# Reshaping a minibinder for an ArpU family regulator

The target is the ArpU family transcriptional regulator from Companilactobacillus futsaii.

Target sequence: MGYSKSIISRGIIKLKSLPDINIDQTKKNARKVLKQYRILNRIAGRSLTSVKSPVLNGMPKNTNTNSIQENKSVQVVNASMELEEIDRAVNNLPQEYIDVIYYKYMSKETHTNLDIAGLVFGSITANKTVARRLSDGLLLFSESYRNGELLV

Starting binder, 64 residues: SELEELLEALRGQGPYNARMALRKYFAGMSAEEIKERIASLPPKSQERLKPYAEIIEEILEEKQ

A model of the two together, with the target as the first chain:
Amino acid sequence: MGYSKSIISRGIIKLKSLPDINIDQTKKNARKVLKQYRILNRIAGRSLTSVKSPVLNGMPKNTNTNSIQENKSVQVVNASMELEEIDRAVNNLPQEYIDVIYYKYMSKETHTNLDIAGLVFGSITANKTVARRLSDGLLLFSESYRNGELLV
Amino acid sequence: SELEELLEALRGQGPYNARMALRKYFAGMSAEEIKERIASLPPKSQERLKPYAEIIEEILEEKQ
Repeated sequence: MGYSKSIISRGIIKLKSLPDINIDQTKKNARKVLKQYRILNRIAGRSLTSVKSPVLNGMPKNTNTNSIQENKSVQVVNASMELEEIDRAVNNLPQEYIDVIYYKYMSKETHTNLDIAGLVFGSITANKTVARRLSDGLLLFSESYRNGELLV
Repeated sequence: SELEELLEALRGQGPYNARMALRKYFAGMSAEEIKERIASLPPKSQERLKPYAEIIEEILEEKQ
């Protein structure tokens, strides 16, 4: 179907079909990434407190120390790199989105939207505003994260 | 002190920016050095750290 210059409609179609971003799926993708932040933060810091983890597993620590240390180092590096990508995207957001995303996904303690309304807006009655800011913030995050990798 | 100046610069900043700045400031310190630096602050300055207690606890855990 037409590769000629009359395919300005293909160029126009390309502009009209600049991917119709599936907003709901894109927000789900962003939420999935942000939900990993706390786990990634623990993995990246775990190399400093690793003594507790091996004891909890019940396995002797000395079964294969070189192989275990190499796998652990790769996990830490991968987690640290992913944290950097998340932080880069969050740091590019307008402040009003950063604060709600921080308390929802990135602070040590988890917070409900009601908690966040009190923390950010000084009134628990602002919980719907928090939900709206989180929803819009997810889309903005996805536009920045890894050059739009989450946009579908 | 340098920490007191940082706390002044954090006025009006959100918690994410505060965490980034405090992590940077404490990056080269051990957990013990961090505790000593905080304990050496005047009581008024220590009060200004209270909103960041969760962040400081997280940083200390990362050092251990």

Every structure and every effect on binding described here comes from computation rather than experiment.

## 1. What does P15I do in helix 2?

Result: P15I is predicted to diminish binding sharply. The binder's Pro15 rests against the target's Tyr102 and Tyr103, while the mutant has no reliable placement. Isoleucine is also hydrophobic, but its branched side chain may be too bulky beside these rings.

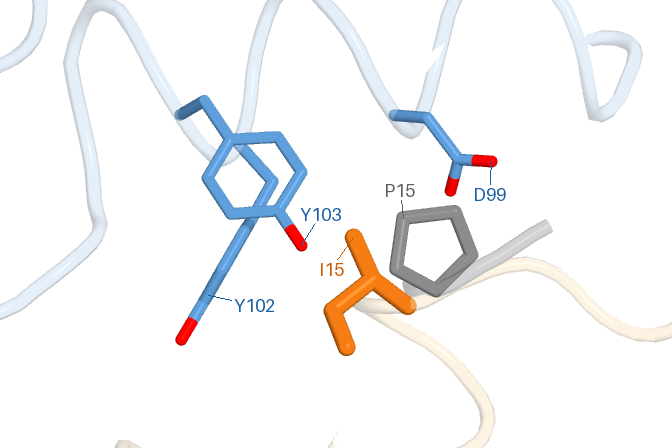
P15I beside target Asp99, Tyr102 and Tyr103, with the old side chain gray, the new one orange and target residues blue. Dashes in these pictures mark polar contacts in a single prediction; a bond that most other predictions lack is treated as absent in the text.

## 2. How does N17S affect binding?

Result: N17S greatly diminishes predicted binding. In helix 2, the binder's Asn17 hydrogen-bonds to target Gln95. The serine mutant cannot be positioned with confidence, perhaps because its shorter side chain cannot reach that partner.

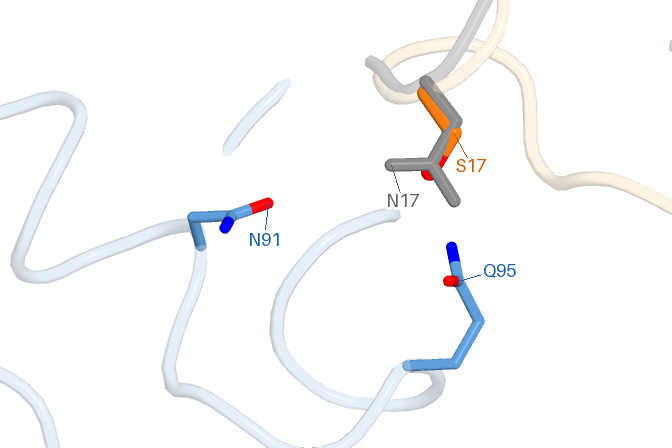
N17S, overlaid on the earlier pose, near target Asn91 and Gln95.

## 3. What happens with Y16H/R23A/E58R?

Result: Together, these replacements are expected to diminish binding severely. The binder's Tyr16 hydrogen-bonds to target Asp87 and nestles among Val90, Asn91, Ile98, Tyr102 and Met106. Binder Arg23 and Glu58 both hydrogen-bond to target Asn41. No convincing complex emerges for the mutant, and the blame cannot be assigned to one replacement.

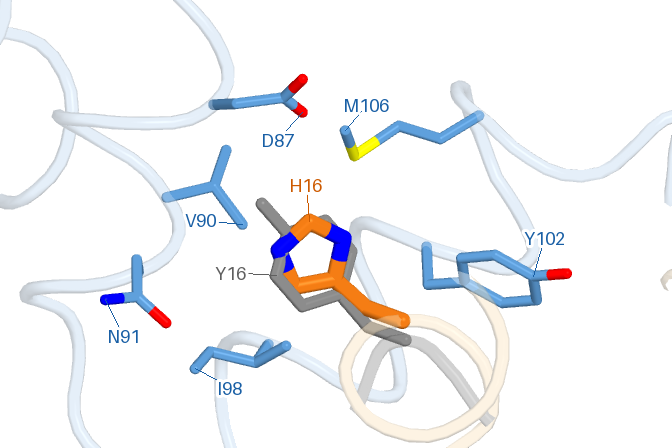
Y16H, overlaid on the earlier pose, among target Asp87, Val90, Ile98, Tyr102 and Met106.

## 4. What is the effect of R19H?

Result: Modelled binding is much diminished by R19H. From helix 2, the binder's Arg19 lies against target Tyr37 and Tyr102, hydrogen-bonding to Tyr37 and the Met106 backbone. Histidine is shorter and mostly neutral, which may explain why the mutant finds no dependable pose.

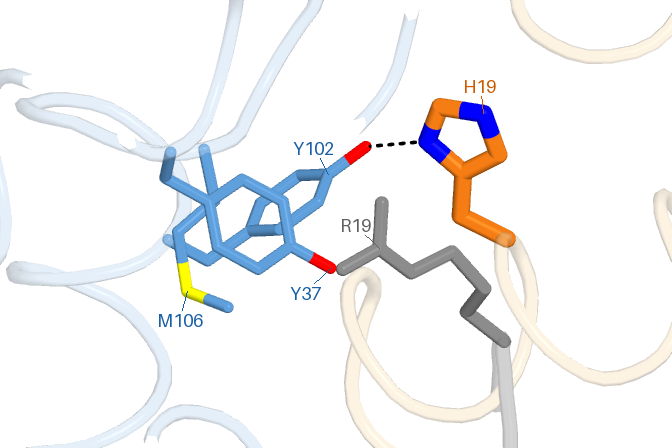
R19H with target Tyr37, Tyr102 and Met106.

## 5. How does P15S fare?

Result: P15S is predicted to diminish binding steeply, leaving the binder's placement uncertain. Serine is small, so bulk is an unlikely cause. Its polar hydroxyl probably suits target Tyr102 and Tyr103 less well than proline's nonpolar ring.

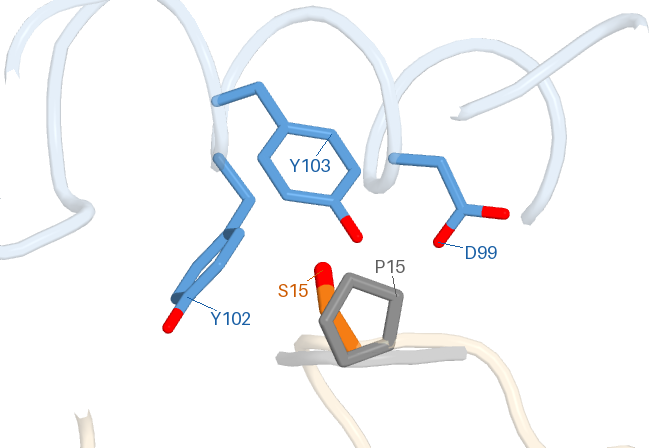
P15S, overlaid on the earlier pose, beside target Asp99, Tyr102 and Tyr103.

## 6. What does M20Q change?

Result: M20Q is predicted to boost binding, and it enters the baseline. The binder's Met20, in helix 2, has no consistent partner, whereas Gln20 just grazes target Asp87. Binder Arg19 meanwhile loses its hydrogen bond to the target's Met106 backbone. A polar amide may be more comfortable near an aspartate, but the contacts do not really explain the gain.

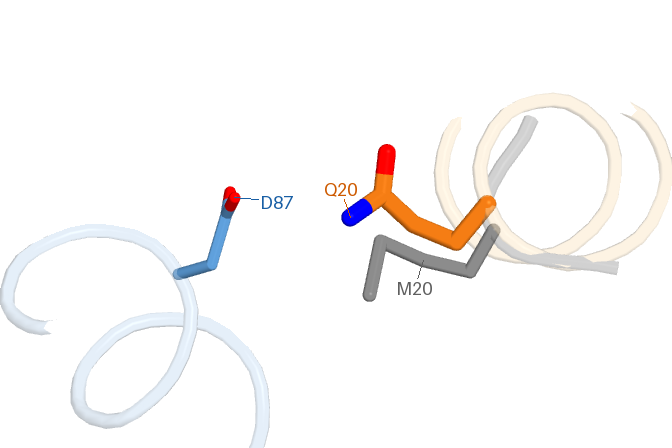
M20Q near target Asp87.

## 7. What follows from Y16A?

Result: Y16A diminishes computed binding by a wide margin. The baseline's Tyr16, in helix 2, hydrogen-bonds to target Asp87 and presses against Val90, Ile98, Tyr102 and Met106. The mutant lacks a credible pose, plausibly because a methyl group can neither cover that largely hydrophobic patch nor bond to the aspartate.

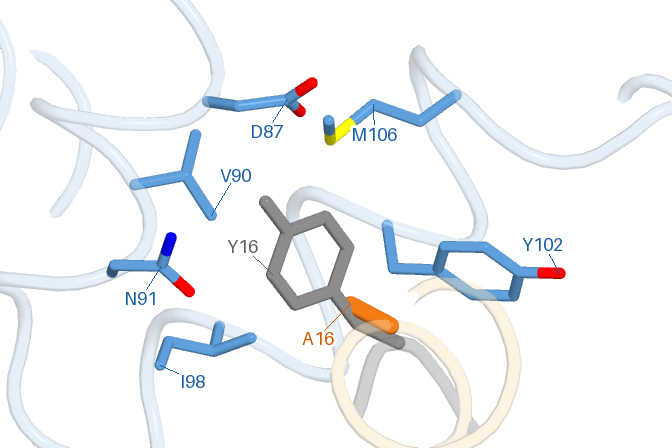
Y16A, overlaid on the earlier pose, among target Asp87, Val90, Ile98, Tyr102 and Met106.

## 8. What does E61H do in helix 4?

Result: E61H is predicted to diminish binding. The binder's Glu61 forms a salt bridge with target Lys108, while His61 makes no lasting contact. Binder Glu54 also loses its hydrogen bond to the target's Glu109 backbone. Removing the negative charge beside the lysine is the likely cost.

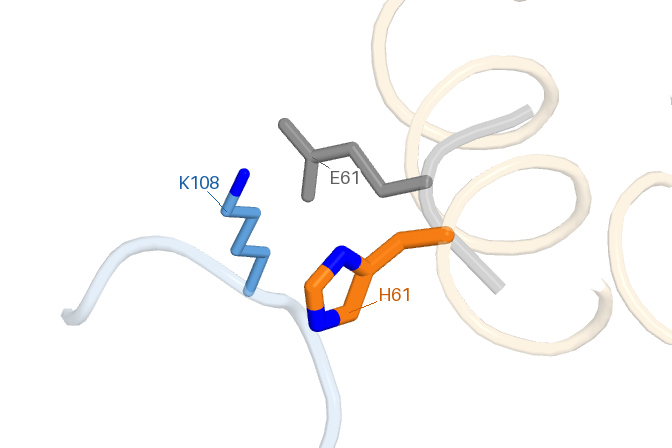
E61H beside target Lys108.

## 9. How does binding respond to E54K?

Result: Predicted binding is strongly diminished by E54K. In helix 4, the binder's Glu54 leans on target Lys108 and Glu109 and hydrogen-bonds to the latter's backbone. Reversing the charge could relieve repulsion between the glutamates, yet the mutant cannot be placed reliably. Lysine may forfeit the hydrogen bond while repelling Lys108.

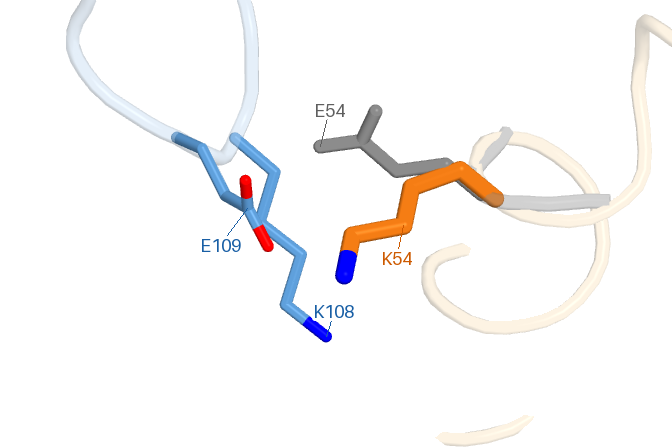
E54K, overlaid on the earlier pose, beside target Lys108 and Glu109.

## 10. What happens with P15A?

Result: P15A boosts predicted binding and joins M20Q in the baseline. The binder's Ala15 keeps proline's contacts with target Tyr102 and Tyr103, and its backbone now hydrogen-bonds to target Asp99. Unlike proline, alanine has a backbone NH to donate, and it remains small and nonpolar, a combination that may explain the advantage.

Other hydrogen bonds appear too. Binder Tyr16 reaches the backbone of target Asp87 and uses its own backbone to engage Asp99, while binder Glu54 bonds to the target's Lys108 backbone.

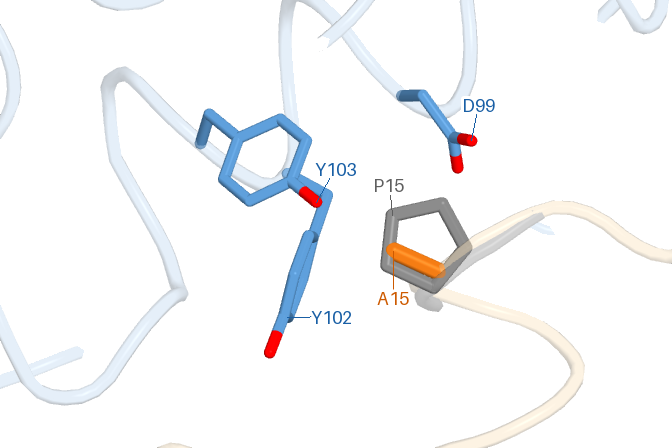
P15A with target Asp99, Tyr102 and Tyr103.

## 11. What is the effect of R23Y/E57L/E58K?

Result: This mutant is expected to diminish binding greatly. Binder Arg23 only brushes target Tyr37 and Asn41. Binder Glu57 and Glu58 both lie against target Lys108, and Glu58 hydrogen-bonds to target Asn41. The mutant has no trustworthy pose. Trading acids for leucine and lysine beside Lys108 is a plausible cause, though no replacement is tested alone.

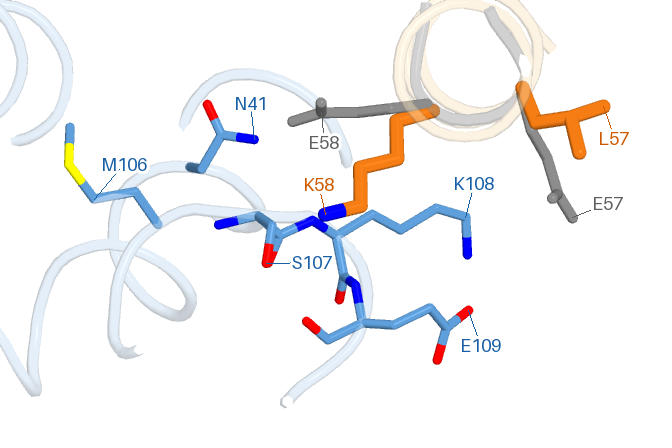
E57L/E58K, overlaid on the earlier pose, near target Asn41 and Met106 through Glu109.

## 12. How does K24E/P51D/E62F fare?

Result: The combination is predicted to boost binding, and all three replacements enter the baseline. Binder positions 24, in helix 2, and 51, in helix 4, have no persistent target contact before or after. Further along helix 4, Glu62 hydrogen-bonds to target Asn41, whereas Phe62 spreads across target Asn41, Arg42, Gly45 and Arg46. Binder Tyr16 loses its bond to the target's Asp87 backbone.

Glycine leaves room on a helix surface, and arginines often accommodate aromatic rings. That makes Phe62 an appealing explanation, but the other two replacements add negative charge and could also contribute.

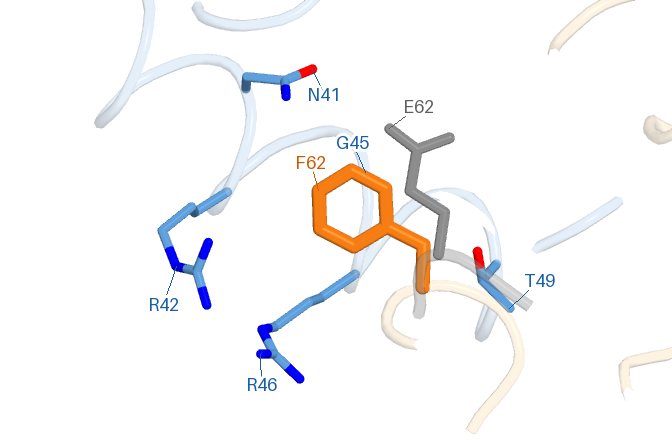
E62F with target Asn41, Arg42, Gly45, Arg46 and Thr49.

## 13. What does Y16T/E58D/K63L change?

Result: Computed binding is heavily diminished, and the mutant's position is unresolved. Threonine removes the ring that binder Tyr16 sets against the target's hydrophobic patch. Aspartate keeps binder Glu58's charge but has less reach toward target Asn41 and Lys108, while leucine replaces a lysine that merely skims target Thr49. Given Y16A, losing the tyrosine may be enough, but these effects cannot be separated.

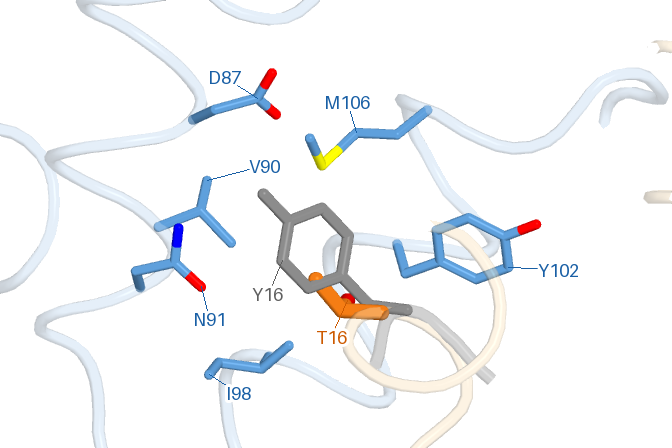
Y16T, overlaid on the earlier pose, among target Asp87, Val90, Ile98, Tyr102 and Met106.

## 14. How does A15S affect binding?

Result: A15S is predicted to diminish binding drastically. The binder's Ala15 sits against target Tyr102 and Tyr103, and adding a hydroxyl leaves no well-defined complex. Serine also has a backbone NH, so that feature alone seems insufficient. As with P15S, the site appears to prefer a nonpolar side chain.

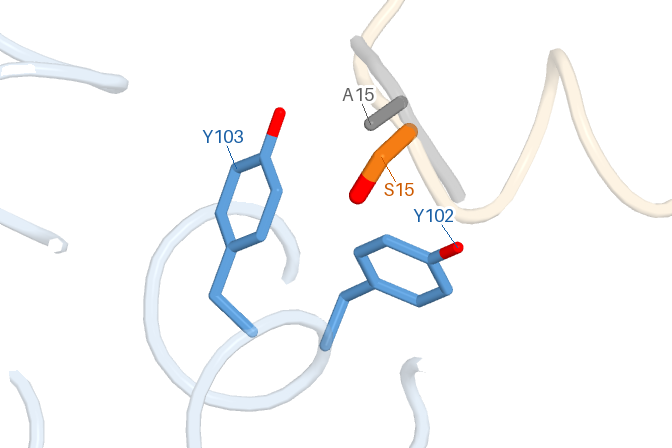
A15S, overlaid on the earlier pose, beside target Tyr102 and Tyr103.

## 15. What does G14K do in the loop before helix 2?

Result: G14K sharply diminishes modelled binding. The binder's Gly14 makes only glancing contact with target Gln95 and Asp99, and the mutant cannot be placed with any certainty. Although lysine could pair with the aspartate, it may crowd the interface or disturb a turn that depends on glycine's flexibility.

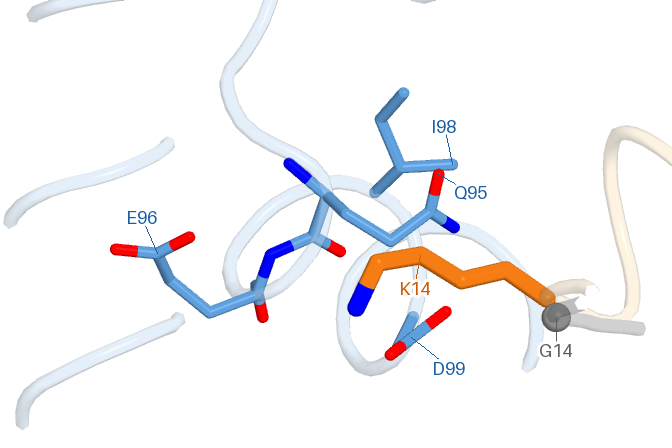
G14K, overlaid on the earlier pose, near target Gln95, Glu96, Ile98 and Asp99.

## 16. What follows from E54Q/F62Y/K63R?

Result: These replacements are predicted to diminish binding greatly. The baseline's Glu54 hydrogen-bonds to target His111 and the backbones of Lys108 and Glu109. Its Phe62 covers the surface around target Gly45, and its Lys63 grazes target Thr49.

In the mutant, the binder shifts and none of the new side chains holds a stable contact. Binder Glu57 and Glu58 also leave target Lys108. Each replacement is chemically conservative, and which one drives the shift is unclear.

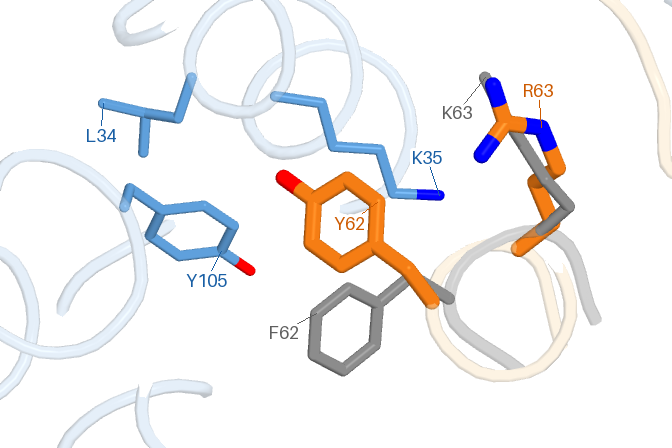
F62Y/K63R, with the old binder overlaid on the new pose, near target Leu34, Lys35 and Tyr105.

## 17. How does binding respond to E61R?

Result: E61R is expected to diminish binding severely. Binder Glu61 forms a salt bridge with target Lys108, and with arginine there no reliable pose remains. Repulsion between positive charges probably adds to the loss of the bridge, consistent with the milder setback from mostly neutral histidine.

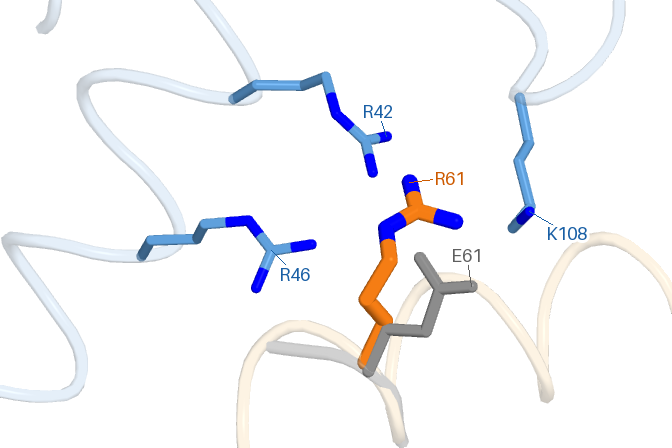
E61R, overlaid on the earlier pose, near target Arg42, Arg46 and Lys108.

## What does this target want from a binder?

The best design is mutant 12, which carries P15A/M20Q/K24E/P51D/E62F. It is predicted to bind far better than the starting binder, and its interface is modelled with confidence.

Final sequence: SELEELLEALRGQGAYNARQALREYFAGMSAEEIKERIASLPPKSQERLKDYAEIIEEILEFKQ

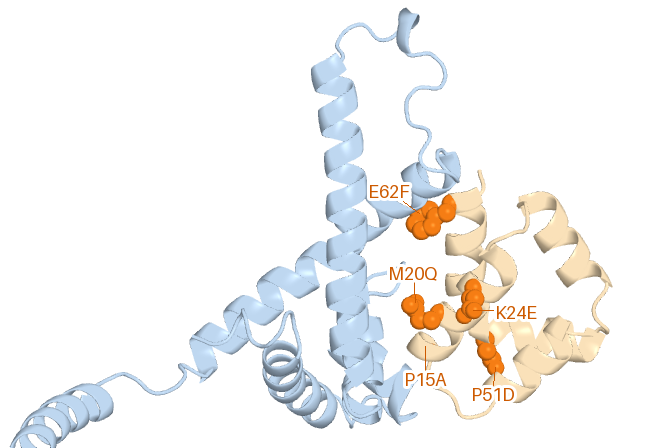
The whole final complex, with the target pale blue, the binder pale orange and side chains that differ from the start as orange spheres.

In the binder's helix 2, the predictions favor a small nonpolar residue at position 15, with alanine the best tried, against target Tyr102 and Tyr103. Next comes tyrosine at 16, covering the hydrophobic patch and bonding to target Asp87. They also favor asparagine at 17 for target Gln95, arginine at 19 for target Tyr37 and Tyr102, glutamine over methionine at 20, and glycine at loop position 14.

In helix 4, they favor glutamates at 54, 57, 58 and 61 around target Lys108, with the clearest evidence for 54 and 61. Phenylalanine at 62 fits the target helix around Gly45, though its predicted benefit is seen only alongside K24E/P51D.

The predictions argue against bulk or a hydroxyl at binder position 15, shorter side chains at 16, 17 and 19, lysine at 14, and positive charges facing the target's Lys108.